Shaping a nanobody against cytochrome c553

How does a nanobody hold a surface where oily side chains lie right beside polar ones? That is the chemical problem posed by this site on cytochrome c553, an electron carrier from Pseudomonadota. Its short helices and loops offer nonpolar groups to cover, along with polar side chains and backbone groups that give up water only at a cost.

The target sequence: MNTLRIASLAAAGLMTAPFAAAQDSAAGESVYQSVCKNCHGPTAKGMASFPKLIGQGPEYLSERLTAYRAKQPVGPNSALMYPIAGKLSDADIENVVAYITTELE

The starting nanobody: EVQLAESGGGLVEPGGSLRLSCAASGRTDGIYAMGWGRQAPGKQRELVATILSDGTINYVDSVKGRFTISRDNAKNTVYLQMNSLKPEDTAVYYCNAFYFPGRLNFLLSWGQGTQVTVSS

Backbone model:
Amino acid sequence: MNTLRIASLAAAGLMTAPFAAAQDSAAGESVYQSVCKNCHGPTAKGMASFPKLIGQGPEYLSERLTAYRAKQPVGPNSALMYPIAGKLSDADIENVVAYITTELE
Amino acid sequence: EVQLAESGGGLVEPGGSLRLSCAASGRTDGIYAMGWGRQAPGKQRELVATILSDGTINYVDSVKGRFTISRDNAKNTVYLQMNSLKPEDTAVYYCNAFYFPGRLNFLLSWGQGTQVTVSS
Repeated sequence: MNTLRIASLAAAGLMTAPFAAAQDSAAGESVYQSVCKNCHGPTAKGMASFPKLIGQGPEYLSERLTAYRAKQPVGPNSALMYPIAGKLSDADIENVVAYITTELE
Repeated sequence: EVQLAESGGGLVEPGGSLRLSCAASGRTDGIYAMGWGRQAPGKQRELVATILSDGTINYVDSVKGRFTISRDNAKNTVYLQMNSLKPEDTAVYYCNAFYFPGRLNFLLSWGQGTQVTVSS
């Protein structure tokens, strides 16, 4: 899925090489449980007016969260997601998308 | 953490009006949206109307033009004015609040509900 800006990490070529740039589903679970579950459900199957997230694919989910951080409307009730998405870093988005698409599907 | 107290439900004839009120209490400092959902017998609960702290309002299509949500910021209270009521509006109406009690801690709270019955 996401390129971790490998060019932006080039300066660390020698010493550090922590692979912390890889997606981290355990960190993604923590994000999901904290800010997503109460609307989208414990297994991301959706509830009532809150859509399911499973089956959507990682690019779709990443693009939607990125759009919400930019406060771009993509449907009714999009504005409810803006404050939530606005608290997510790029790493948070990558991690939560990995959790949804690998652990919940 | 947030308590929601609804009032204003009741029995009304088709074409009538009701006004629902919901007061939020407790730790209200992180609320960014309040609104209303409803659940008719045998159906899933649906969002009906939402008002965000920045003033953004959204309605479900079936109530547009008939229902109006408003907010009294000083009282942490939202209102739902329901006009031109129809039998299909019969449901338990629930107040809700979308809020952050902490930085990455999100909550959606619902009230206990108030019955609205529109009977011919």

Nothing here is measured in a lab; the structures and the effect of every edit are computed predictions. Residues are numbered sequentially along each chain, not by an antibody scheme.

At the start, the binder's Y32, T50 and F98 gather around the target's L80. Its CDR3 loop reaches across the target's helices, from S34 to K87, and its framework residue L47 meets the target's S49 and F50. Each design edits the binder and is compared with the best design so far.

Design 1. We begin in CDR1 with Y32->L, and computed binding goes down. The tyrosine rests on the target's L80 and P83 and hydrogen-bonds to the backbone of L80. Leucine keeps only the P83 contact. It is shorter and has no hydroxyl, so either reach or hydrogen bonding could be what is missed.

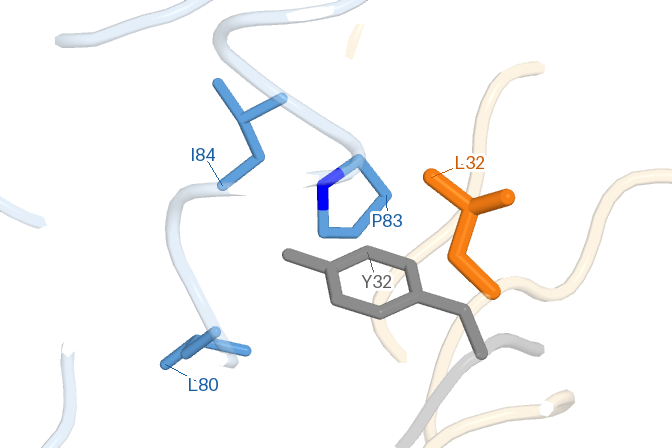
Y32->L beside the target's L80, P83 and I84, with the old side chain gray, the new one orange and target residues blue. These views use one predicted model apiece and draw its polar contacts as dashes; the description keeps to bonds found in a majority of the models.

Design 2. In CDR3, F106->Y gives a predicted loss. The phenylalanine lies against the target's V35, N38, C39 and I84, while its backbone hydrogen-bonds to S34 and N38. Tyrosine keeps V35 and I84 but gives up the rest, bonding instead to the backbone of the target's L80, which the binder's Y32 releases. The hydroxyl may be drawing the loop off its backbone anchors.

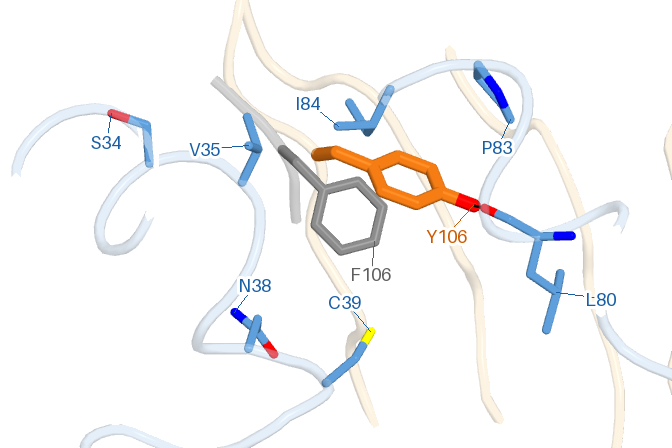
F106->Y with the target's S34, V35, N38, C39, L80, P83 and I84.

Design 3. With F100->Y, predicted binding is essentially unchanged. Of the target's P83, I84 and K87, which the phenylalanine covers, tyrosine retains only K87. The binder's F106 shifts onto P83 and K87, perhaps compensating. We keep the starting design.

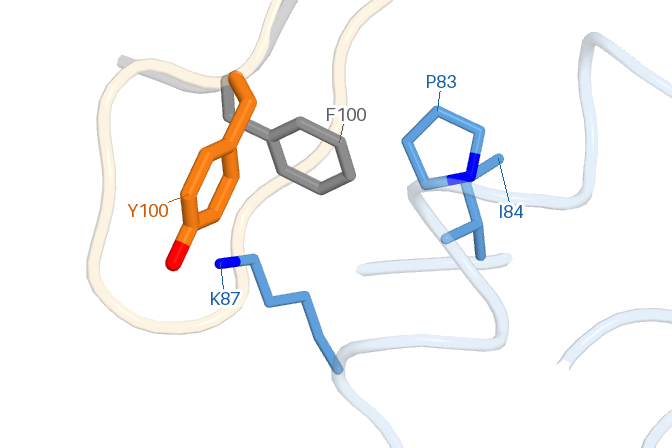
F100->Y near the target's P83, I84 and K87.

Design 4. Next comes Y32->N, which underperforms in silico. Asparagine touches the target's P83 but loses both the packing and the hydrogen bond at L80. An amide can donate a hydrogen bond, but this one probably sits on too short a side chain to replace tyrosine's.

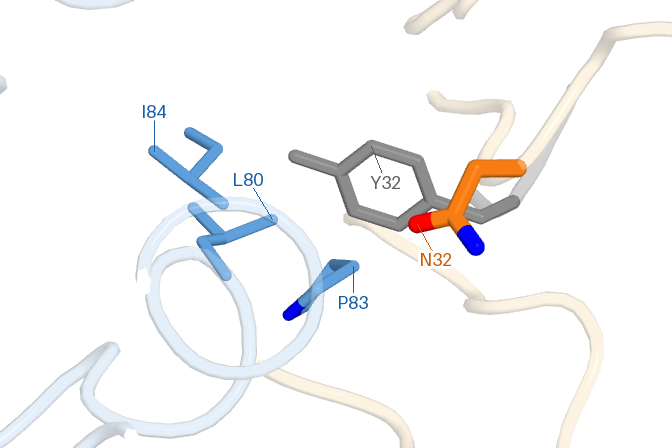
Y32->N next to the target's L80, P83 and I84.

Design 5. F106->L leaves computed binding about level, and is not carried forward. Leucine preserves the backbone bonds to the target's S34 and N38 and the packing on V35 and I84. It no longer lies against N38 or C39, though the binder's F98 picks up C39. An aromatic ring therefore seems dispensable here.

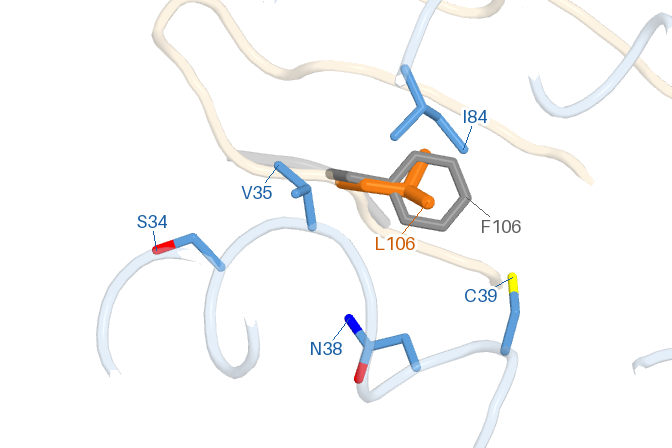
F106->L among the target's S34, V35, N38, C39 and I84.

Design 6. We try Y32->W, and predicted binding is reduced. Tryptophan covers the target's L80 and P83 and even reaches I84, but it lacks the hydrogen bond to the L80 backbone. All three replacements of Y32 lose that bond, which suggests that it helps in the starting design. Extra nonpolar contact does not make up the difference.

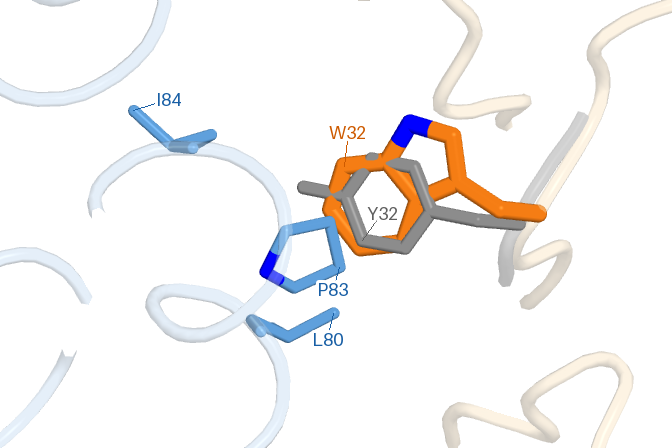
Y32->W alongside the target's L80, P83 and I84.

Design 7. Two edits arrive together, L52->W in CDR2 and N105->A in CDR3, and the result is a predicted loss. Beforehand, the binder's L52 rests on the target's A79, and its N105 only grazes S34 and V35. Afterward, the complex has no reliable modelled arrangement, so we have no new contacts to read. Crowding by tryptophan is plausible, but we cannot separate the two edits.

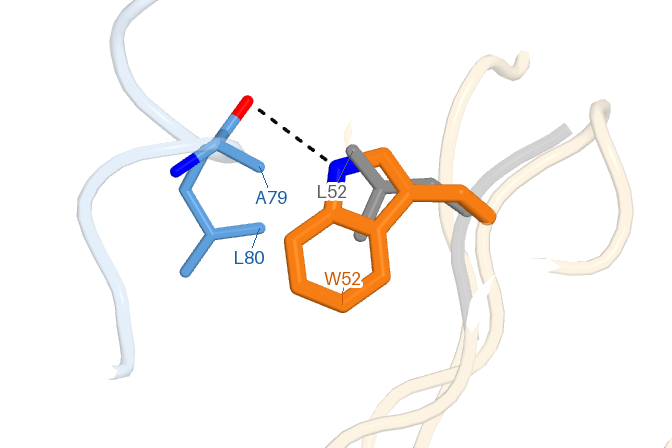
L52->W with the target's A79 and L80.

Design 8. L104->Y, in CDR3, makes no real difference to predicted binding. The leucine leans on the target's K87, whereas tyrosine merely brushes S34 and V35. Elsewhere, the binder's N58 gains a hydrogen bond to the backbone of the target's P76. Position 104 appears tolerant, and leucine stays.

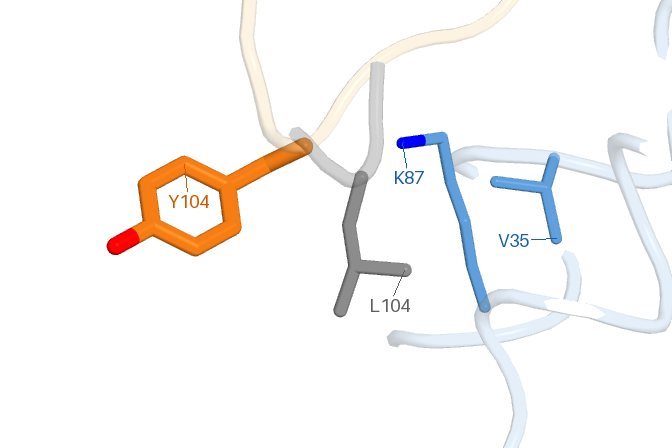
L104->Y near the target's V35 and K87.

Design 9. For F106->I, computed binding drops. Like leucine, isoleucine keeps the backbone bonds to the target's S34 and N38, and loses packing on N38 and C39 while holding V35 and I84. So the contacts do not explain why the two isomers differ. Branching close to the backbone might suit this loop poorly.

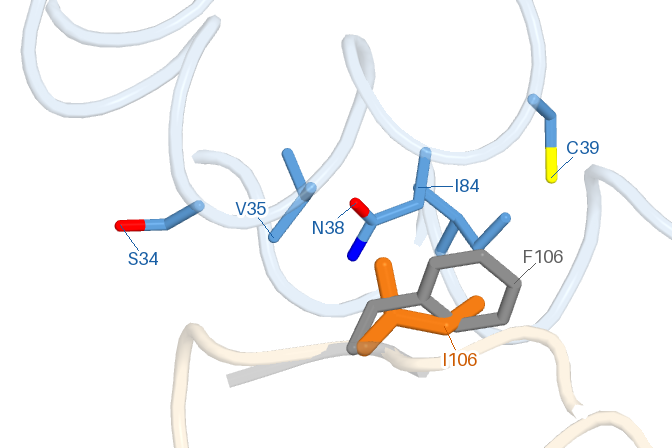
F106->I with the target's S34, V35, N38, C39 and I84.

Design 10. Now L52->K, and the design underperforms in silico. Lysine still touches the target's A79, but the binder's Y32 no longer packs on L80. A likely cost is placing a charge by a nonpolar patch, with no partner to offset it. The starting design remains the best design so far.

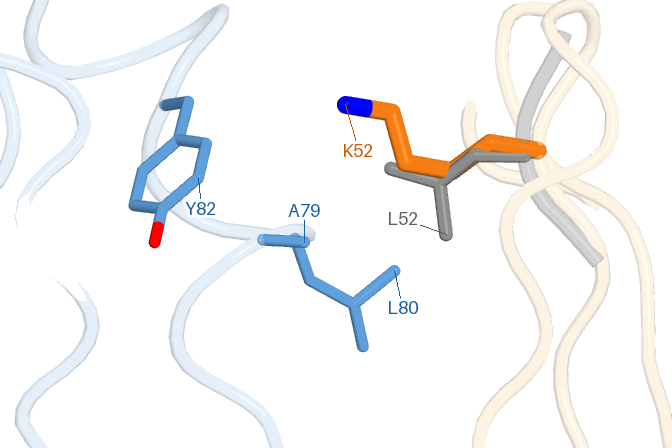
L52->K beside the target's A79, L80 and Y82.

Design 11. We pair N58->L in CDR2 with R103->Y in CDR3, and computed binding goes up. The asparagine hardly meets the target's P76 and N77; leucine settles on L80, as the binder's Y32 stops packing there. The arginine only skims the target's K87; tyrosine lies against it and hydrogen-bonds to its backbone. Covering a leucine and removing a positive charge near a lysine both make chemical sense, but neither edit is tested alone. Both are carried forward.

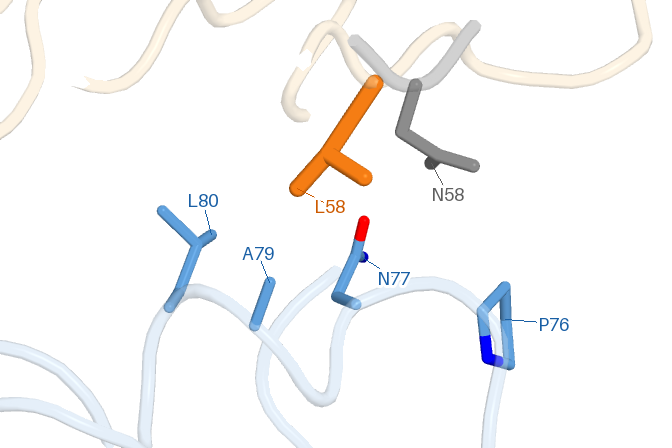
N58->L near the target's P76, N77, A79 and L80.

Design 12. On that background, P101->L brings a predicted gain. Neither proline nor leucine makes steady contact with the target, so contacts offer no explanation. Removing proline's backbone constraint may let CDR3 sit more comfortably. This becomes the best design so far.

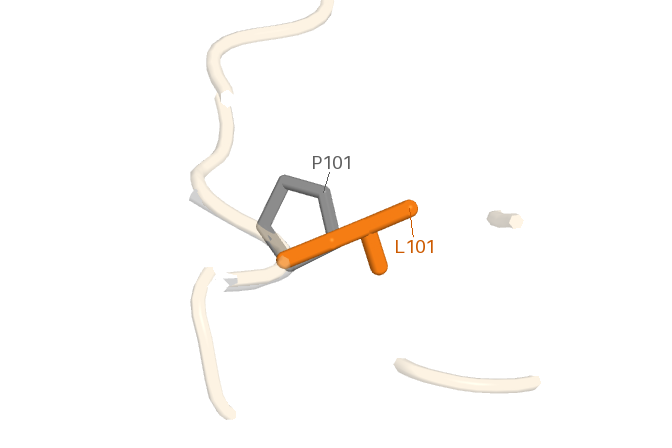
P101->L, with no target residue close enough to be drawn.

Design 13. With F106->Q, the design outperforms in silico, and we keep the edit. Glutamine holds the backbone bonds to the target's S34 and N38 and packs on V35 and I84, but no longer on N38 or C39. The binder's F98 takes up C39, its L58 reaches A79, and its Y103 now bonds to K87 through its own backbone. The binder's Y32 loses its bond to L80, so that bond is apparently not essential in this setting. Glutamine's own contacts match those of leucine and isoleucine and cannot explain the gain. A flexible chain with a polar tip may suit this mixed surface, though the background has also changed since those designs.

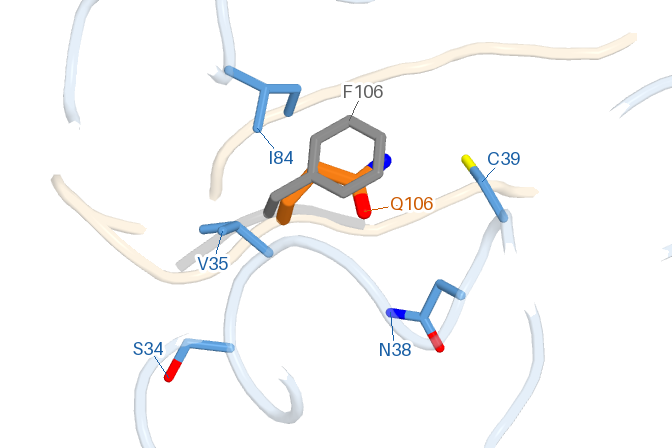
F106->Q among the target's S34, V35, N38, C39 and I84.

Design 14. L58->F lowers predicted binding. The leucine covers the target's A79 and L80, while phenylalanine keeps A79 but trades L80 for P76 and N77. The larger ring seems to exchange a good nonpolar partner for a more polar loop, so leucine stays.

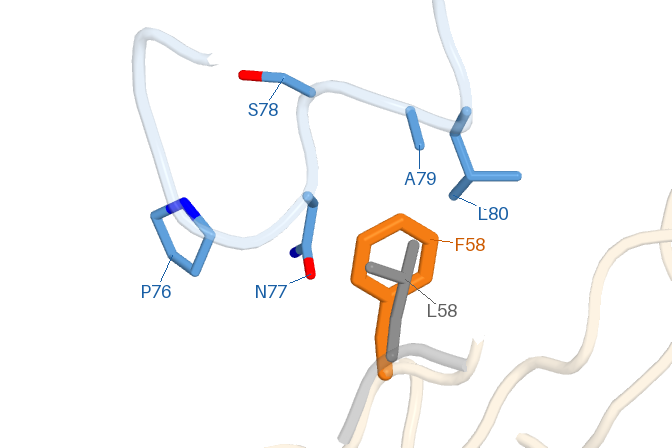
L58->F with the target's P76, N77, S78, A79 and L80.

Design 15. Combining L52->V and F100->L produces a large predicted loss. The original side chains cover the target's A79 and its P83, I84 and K87, respectively. With both shrunk, the binder finds no dependable modelled placement. Weakening two separate supports at once could explain this, but we cannot assign the loss to either edit.

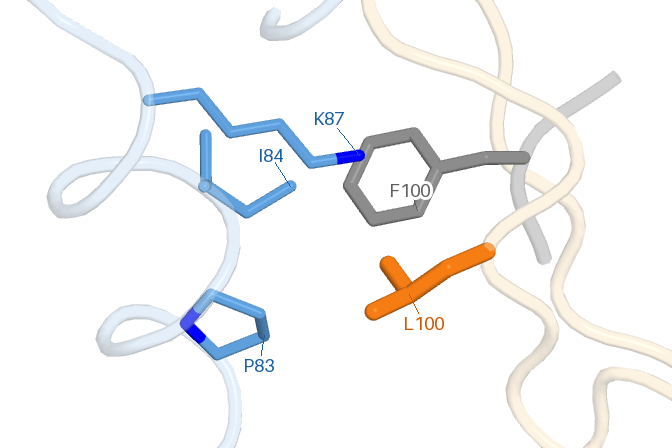
F100->L beside the target's P83, I84 and K87.

Design 16. After F98->Y, computed binding stays about the same. Both rings lie on the target's C39, F50 and L80. The hydroxyl finds no hydrogen-bond partner on the target, and the binder's framework Q44 loses its bond to the backbone of the target's A48. Phenylalanine is retained.

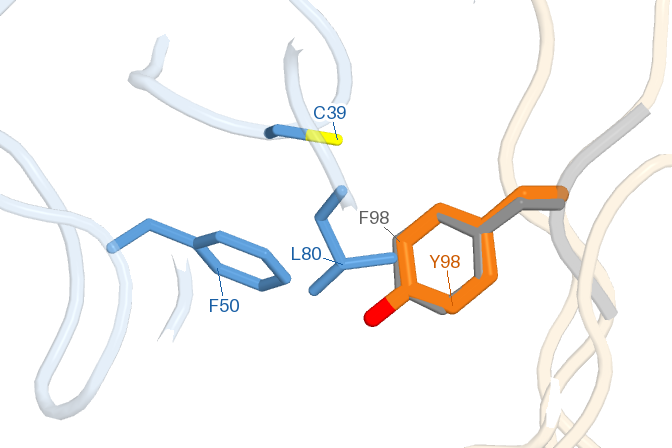
F98->Y with the target's C39, F50 and L80.

The overall best is design 13, carrying N58->L, P101->L, R103->Y and F106->Q. Its predicted binding is far better than that of the start, and its interface is modelled with confidence.

Its sequence: EVQLAESGGGLVEPGGSLRLSCAASGRTDGIYAMGWGRQAPGKQRELVATILSDGTILYVDSVKGRFTISRDNAKNTVYLQMNSLKPEDTAVYYCNAFYFLGYLNQLLSWGQGTQVTVSS

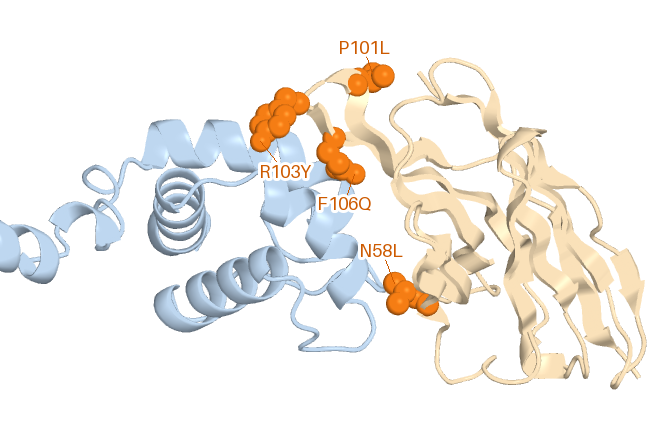
The whole final complex, with the target pale blue, the binder pale orange and the side chains that differ from the start as orange spheres.

So what does this target want? The predictions favor nonpolar cover of fitting size: binder leucines at 52 and 58 over the target's A79 and L80, an aromatic ring at 98 over C39, F50 and L80, and another at 100 by P83, I84 and K87. Tyrosine is the favored choice at binder position 32, against the target's P83. Around this core, the binder's Q44, L47 and L108 hold the target's loop from A48 to F50.

In CDR3, the predictions favor leucine over proline at 101, and tyrosine at 103 by the target's K87, the latter tested only together with L58. At 106 they favor glutamine, with its backbone bonded to the target's S34 and N38. They argue against lysine at binder position 52, phenylalanine at 58, tyrosine or isoleucine at 106, and shrinking 52 and 100 together.